Minibinder mutations against a Chlorobiaceae Rieske (2Fe-2S) domain protein

A loop histidine, set between a tryptophan and a glycine, is the landmark of this site on the Rieske (2Fe-2S) domain protein from Chlorobiaceae. Around it lie another histidine, a tyrosine, and several glutamates and arginines. The binder is a helical miniprotein of 93 residues. All structures and outcomes here come from a prediction model, and no binding has been measured.

Target sequence: MGWIKVLDSARTLHESGVMEVNAGGKTIALVNVNGKICALDGICPHEGGPLAKGSIENGYLVCPWHGWEFDPLTGKDRYNPARGVTSFPVEVRGDEVYVEI

Starting binder: NPLRPKDVTVDHVIGMLKERIPSLEGEIDELFKSPEARAVLAYIIEKARGQGSAHKVLVFVMREIRRNLDELRKKFGLSEDNAAMLRKIAIEF

This is the structural model for those sequences.
């Protein structure tokens, strides 16, 4: 466990942007929703779809394979909150972005 | 033989759902005896004609159901039971 720098500049991740980063060997989907940077497990629990290849729609991260939608803050599925992905703490330190694994 | 997106019909969507969620095959068959439930699929399929594959049409249809079930229920007059089953299928997909 520990904080890992994943971006040198928060500006790299634009509003409604999604990008993949690696943190300690974990695939992470970083998203920017309303100016807040969130970090989710990058692997969709359905069939392993790559969440960072998805999009933000109405504030939810949408998996590109079957359209499951995850709350970027909590990682919970929009329509079935008993399922979801891990959400990781994020800190913006100056302009740099850190994720706690 | 892959279907072109413009050739996807209600019956094709139903067939793809049963292949994808075989545990709900009986429920899918029972639901889509309803003309109202079939009309929901037909309505959304027309909106999906711009998708790049039959699979993407199916995904589009299921997402629209998940997002808009209350409006679709009112628009097409779905019973509460049929609306609940349609929602369950769309969420499970």
């Amino acid at each position: 466990m520990g904080w890992i720098k994943v971006l040198d500049s928060a500006r790299t991740l634009h509003e409604s942007g999604v990008m993949e980063v690696n943190a300690g060997g974990k695939t992470i989907a970083l998203v920017n929703v309303n100016g807040k940077i969130c970090a989710l497990d990058g692997i969709c629990p359905h069939e392993g779809g790559p969440l960072a290849k998805g999009s933000i729609e109405n504030g939810y991260l949408v998996c590109p394979w079957h359209g499951w939608e995850f709350d970027p803050l909590t990682g919970k599925d929009r329509y079935n909150p008993a399922r979801g992905v891990t959400s990781f703490p994020v800190e913006v330190r100056g302009d740099e972005v850190y994720v706690e694994i | 033989n892959p279907l072109r997106p413009k050739d996807v019909t209600v019956d094709h969507v139903i067939g793809m759902l049963k292949e994808r969620i075989p545990s709900l095959e009986g429920e899918i068959d029972e639901l889509f005896k309803s003309p109202e439930a079939r009309a929901v699929l037909a309505y959304i399929i027309e909106k999906a004609r711009g998708q790049g594959s039959a699979h993407k049409v199916l995904v589009f249809v299921m997402r629209e159901i998940r997002r808009n079930l209350d409006e679709l229920r009112k628009k097409f007059g779905l019973s509460e039971d049929n609306a609940a089953m349609l929602r369950k299928i769309a969420i499970e997909f």

In the starting complex, binder helix 4 presents H55, V59, R63, R66 and R67 to the target. R20 reaches in from helix 1, I91 from helix 5 and F93 from the C-terminal tail. Each mutant is made from, and compared with, the best design so far, called the incumbent.

1. V59→Y, in binder helix 4, underperforms the starting design in silico. The valine rests against target H66, and the tyrosine covers G67 as well. Elsewhere, however, binder H55 loses its hydrogen bond to the backbone of target W65, and binder R63 loses its contacts with target G67 and E69. The large ring probably crowds its neighbours out of position, and V59 stays.

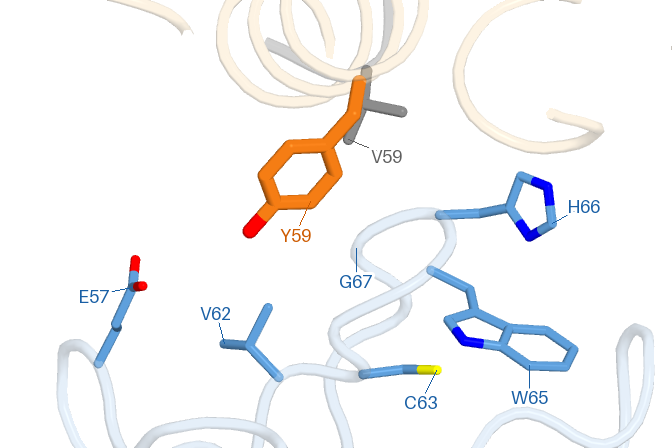
V59→Y near target V62, W65, H66 and G67, with the old side chain in gray, the new one in orange and target residues in blue. The close-ups each come from a single predicted structure, whose polar contacts are dashed; the text goes by what most predictions agree on, which may be fewer bonds.

2. H55→F, a turn earlier in helix 4, outperforms the starting design in silico. The histidine's hydrogen bond to the backbone of target W65 gives way to packing of the phenyl ring against target H66. A nonpolar ring may be worth more here than a hydrogen bond that must compete with water. This mutant becomes the incumbent.

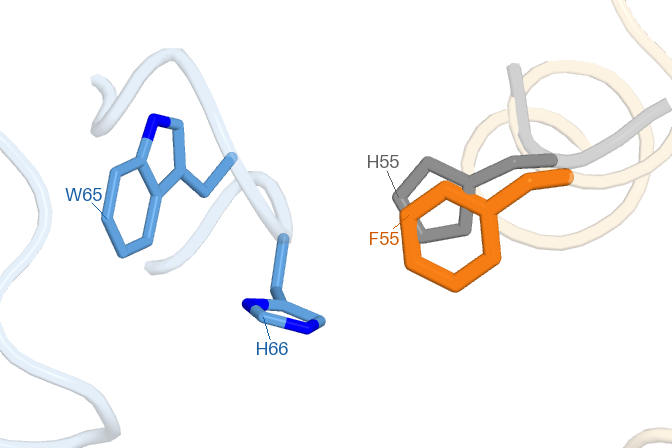
H55→F beside target W65 and H66.

3. For R63→M, in helix 4, the predicted effect is positive. The arginine forms salt bridges with target E57 and E69 and lies against V62 and G67. Methionine keeps only the G67 contact, but binder R67, already paired with E57, now engages E69 too. The likely gain is an uncharged side chain on a nonpolar patch, with the glutamates still paired. M63 is carried forward alongside F55.

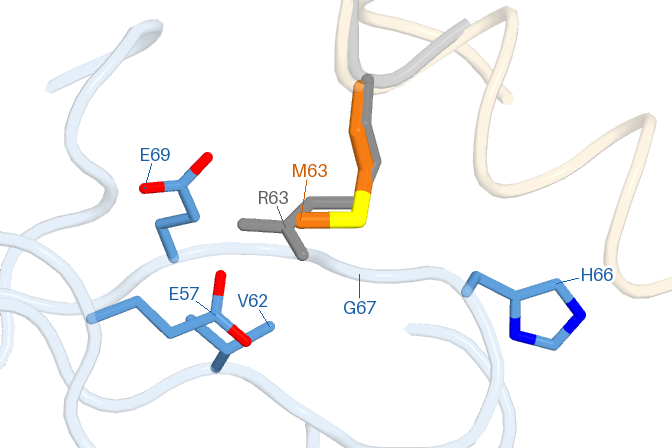
R63→M among target E57, V62, G67 and E69.

4. With R66→M, also in helix 4, the design is predicted to bind far worse. Binder R66 hydrogen-bonds to the backbone of target H66 and G67 while leaning on Y79. The mutant cannot be placed reliably on the target, so its contacts are unknown. Methionine is long and flexible but donates no side-chain hydrogen bonds, which suggests that the arginine's guanidinium group matters. R66 is retained.

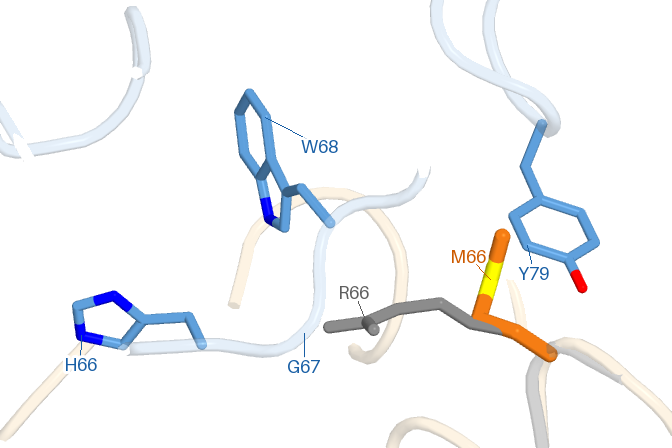
R66→M, laid onto the earlier design's pose, with target H66, G67, W68 and Y79.

5. F93→S, at the binder's C terminus, is far inferior by the score. Phenylalanine sets its ring against target H66 and hydrogen-bonds through its backbone to H46. Serine only grazes H46, H66 and W68. Without the ring, the tail plausibly has too little to hold its backbone in place. The incumbent stands.

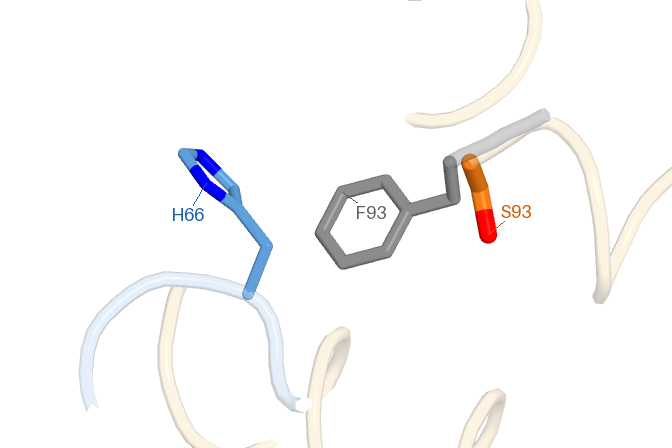
F93→S next to target H66.

6. R20→E, in helix 1, is superior by the score. The arginine makes a salt bridge with target E47 and a hydrogen bond to H66. Glutamate gives these up and puts a negative charge near that of E47, which would ordinarily be a penalty. The contacts do not explain this result. E20 joins F55 and M63 in the incumbent.

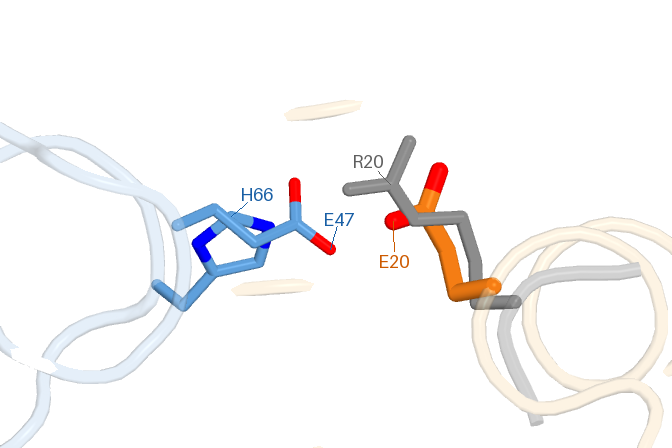
R20→E with target E47 and H66.

7. The predicted effect of R67→L, in helix 4, is strongly negative. Binder R67 bridges target E57 and E69, despite sitting near the positive charge of target R78. With leucine, no dependable arrangement of the complex emerges. Since position 63 is now methionine, the mutation probably leaves these glutamates without a binder partner, a cost that outweighs any relief near R78. The arginine stays.

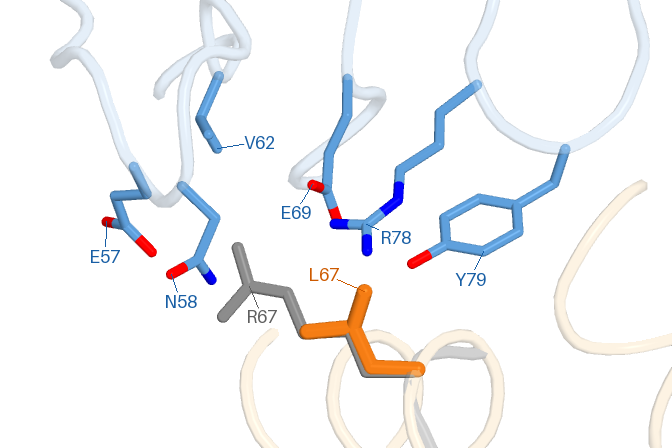
R67→L, superimposed on the earlier design's pose, with target E57, E69, R78 and Y79.

8. E27→K, in helix 2, performs about the same as the incumbent in silico. Neither side chain makes a lasting contact with the target, so the charge reversal appears to lie too far from the site to matter. The mutation is not carried forward.

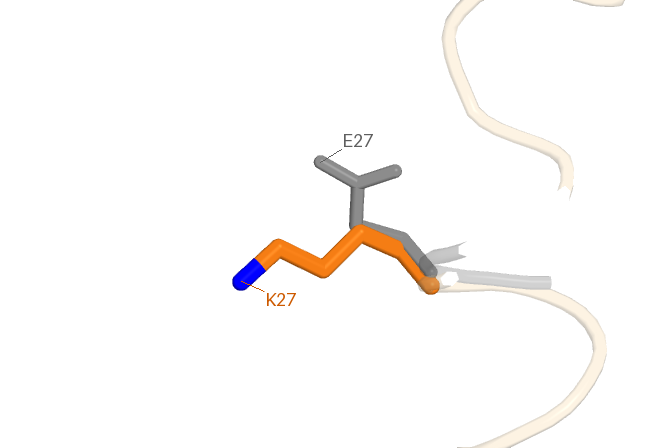
E27→K, with no target residue near enough to be drawn.

9. S23→G, in the loop after helix 1, has an essentially neutral predicted effect. Serine has no consistent partner on the target, and glycine gains none. Any added flexibility in this loop seems to be tolerated without benefit, and the incumbent keeps S23.

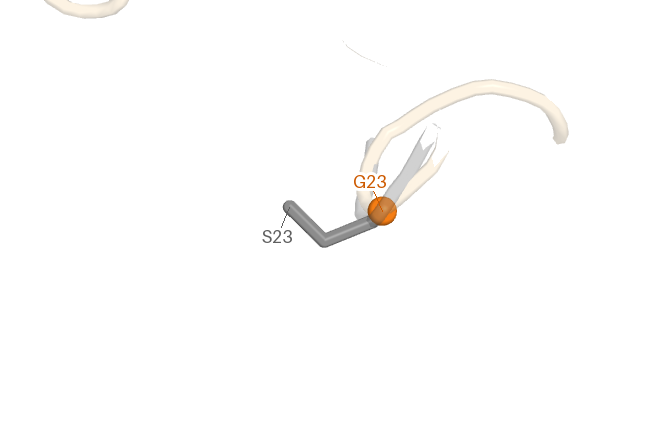
S23→G, with no target residue within drawing range.

10. F93→L, in the tail, underperforms by a wide margin in silico. Leucine preserves the backbone hydrogen bond to target H46 but loses the packing against H66. Binder F55, whose own contact with H66 has lapsed in the incumbent, regains it without making up the loss. Taken with the serine mutant, this suggests that position 93 needs a flat aromatic face more than hydrophobicity alone. F93 remains.

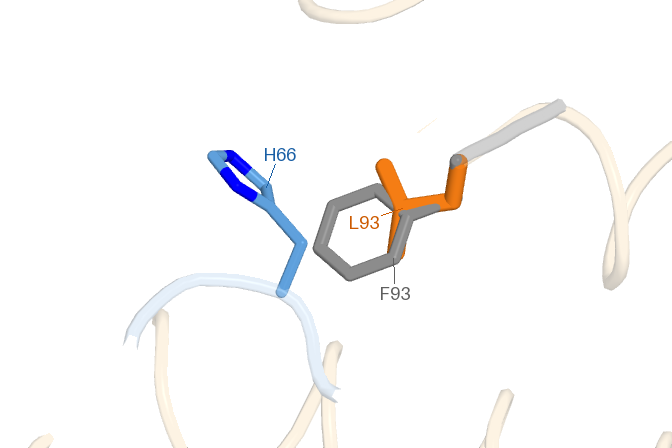
F93→L beside target H66.

11. R66→E, in helix 4, is greatly inferior by the score. The model finds no trustworthy placement for this binder. Where arginine donates hydrogen bonds to the backbone of target H66 and G67, a carboxylate can only accept them, and it is probably a poor neighbour for the carbonyl oxygens there. The mutation is dropped.

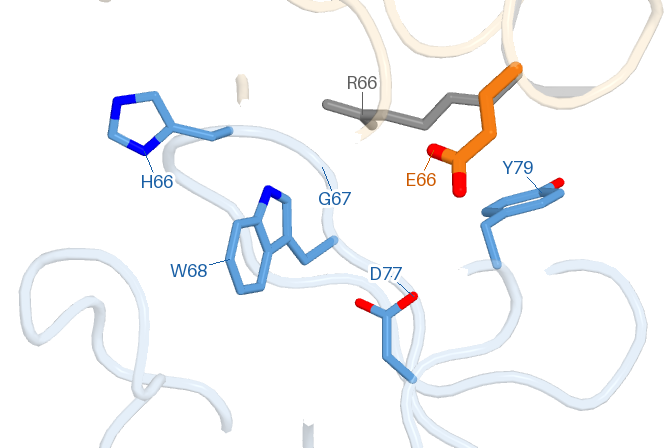
R66→E, overlaid on the earlier design's pose, with target H66, G67, D77 and Y79.

12. The V59→P mutant, altered within helix 4, is predicted to bind much worse. Proline still touches target H66, as valine does, but binder M63 loses a contact with target V62 that it has acquired in the incumbent. Proline lacks the amide hydrogen that a regular helix needs, so it may distort the segment carrying much of the interface. Valine is kept.

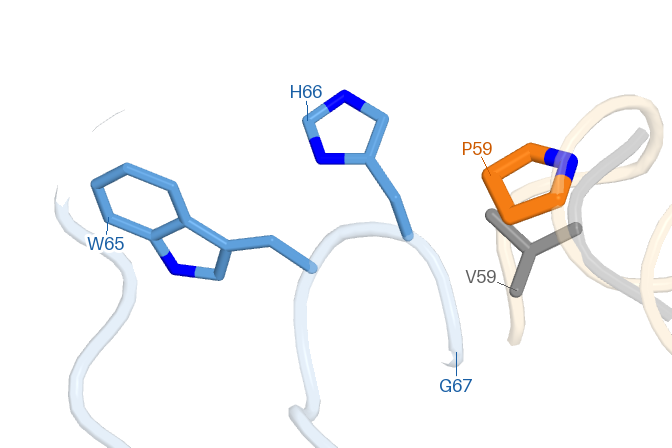
V59→P near target W65, H66 and G67.

13. For R66→A, in helix 4, the predicted effect is large and negative. Alanine is too short to replace the arginine's contacts with target H66, G67 and Y79, and the binder's position becomes uncertain. Because alanine suits helices well, the missing side chain is a likelier cause than damage to the fold. The incumbent is unchanged.

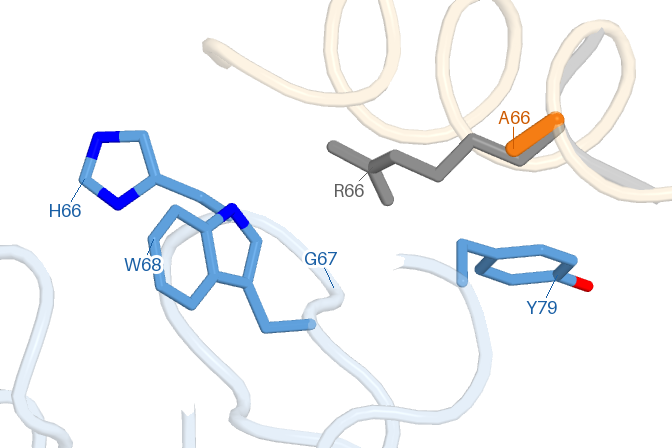
R66→A, placed on the earlier design's pose, with target H66, G67, W68 and Y79.

14. R66→M, this time in a binder that carries E20, again underperforms severely in silico. As in mutant 4, there is no reliable model of the bound state. The change in helix 1 does not appear to reduce the dependence on the arginine's hydrogen bonds to the target backbone, and R66 stays.

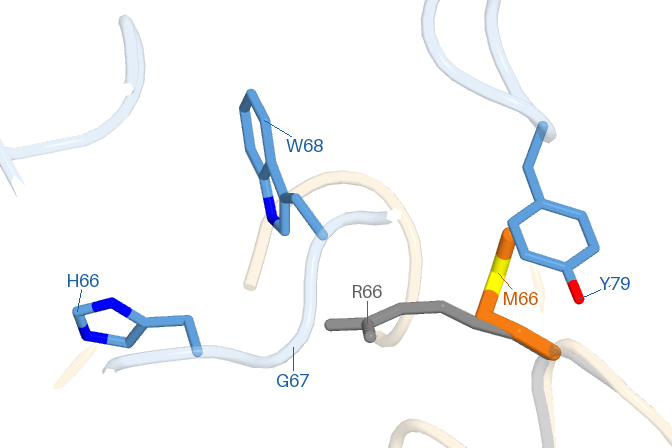
R66→M, set onto the earlier design's pose, beside target H66, G67, W68 and Y79.

15. With I91→E, in helix 5, predicted binding is far worse. Isoleucine nestles against target Y79 and hydrogen-bonds through its backbone to R83. Glutamate retains the hydrogen bond but loses the packing, and a new backbone hydrogen bond from binder E92 to target H46 does not compensate. Nonpolar cover for Y79 seems to be what counts, and no salt bridge forms with nearby R83. I91 is retained.

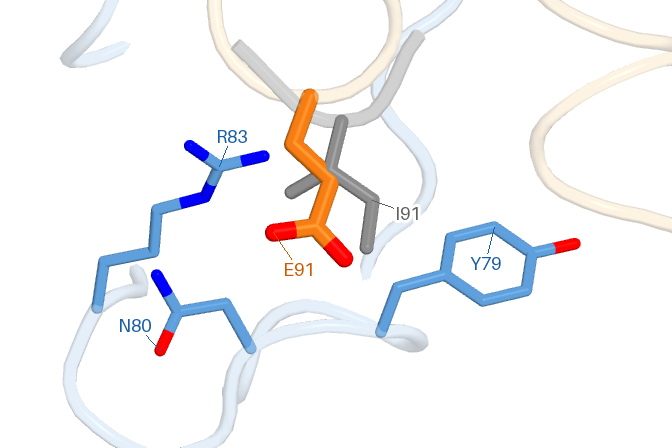
I91→E with target Y79, N80 and R83.

16. R67→K, in helix 4, is inferior to the incumbent by the score. Lysine keeps the charge, yet it loses the salt bridges to target E57 and E69 and merely brushes Y79. Binder M63 also comes away from target V62. The penalty is smaller than with leucine, so charge probably helps, but spanning the glutamates seems to take arginine's longer reach and broader tip. R67 remains.

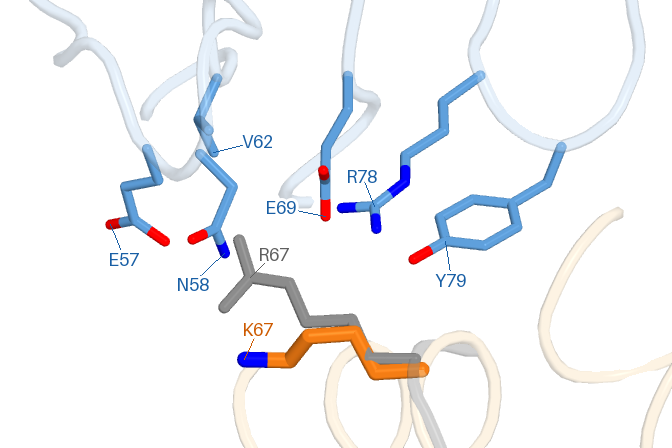
R67→K among target E57, V62, E69, R78 and Y79.

17. F93→Y, at the C terminus, has a negative predicted effect. Tyrosine keeps the backbone hydrogen bond to target H46 and the ring contact with H66, which fits its milder penalty compared with serine or leucine. The contacts do not show why it trails phenylalanine, though the hydroxyl may be awkward to accommodate. The incumbent keeps F93.

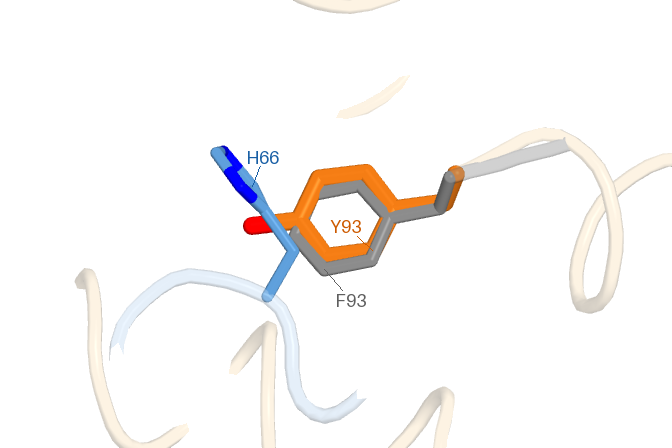
F93→Y alongside target H66.

18. R66→F, in helix 4, is predicted to bind far worse. No well-defined complex is obtained. A phenyl ring could in principle lie against target Y79, but it cannot replace the arginine's hydrogen bonds to the backbone of H66 and G67. Methionine, glutamate and alanine share that limitation, making it the likeliest common cause. The mutation is not kept.

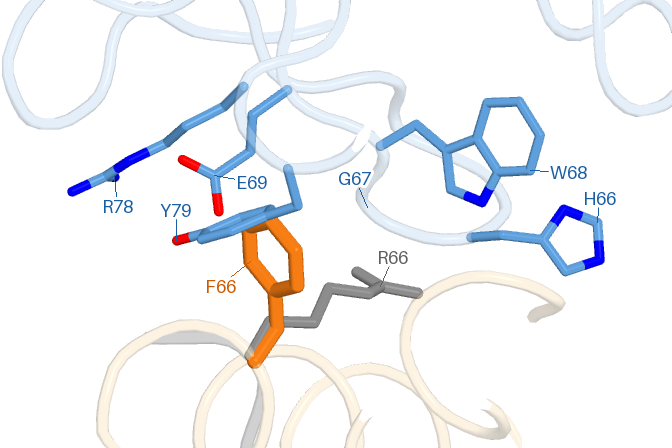
R66→F, laid over the earlier design's pose, with target H66, G67, W68, R78 and Y79.

The best design overall is mutant 6, which combines H55→F, R63→M and R20→E. It far outperforms the starting design in silico, and its interface is predicted with confidence.

Final binder: NPLRPKDVTVDHVIGMLKEEIPSLEGEIDELFKSPEARAVLAYIIEKARGQGSAFKVLVFVMMEIRRNLDELRKKFGLSEDNAAMLRKIAIEF

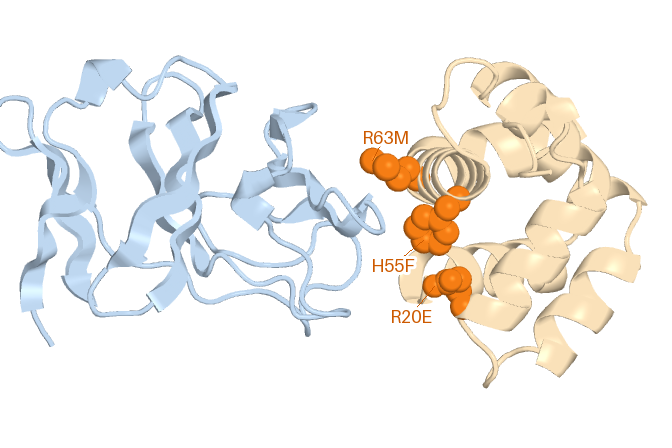
The whole final complex, with the target in pale blue, the binder in pale orange and the side chains that differ from the start as orange spheres.

The predictions favor a binder that surrounds target H66 and Y79 with close packing and places arginines precisely. Binder position 66 needs arginine to reach the backbone of target H66 and G67, and every replacement tried carries a large predicted penalty. Position 67 needs arginine to span target E57 and E69, with lysine an inadequate substitute. At the C-terminal end, the preferred residues are isoleucine at 91, against target Y79, and phenylalanine at 93, against H66, with their backbones hydrogen-bonded to R83 and H46 respectively.

Along the rest of helix 4, the predictions favor nonpolar side chains: a compact valine at 59 against target H66, methionine at 63 over V62 and G67, and phenylalanine at 55, although that ring has no steady target contact in the final model. Glutamate is preferred to arginine at 20 for reasons the contacts leave open, and positions 23 and 27 are indifferent to the mutations tried. The changes to avoid are removing the arginine at 66 or 67, putting tyrosine or proline at 59, making 91 acidic, and taking away or hydroxylating the ring at 93.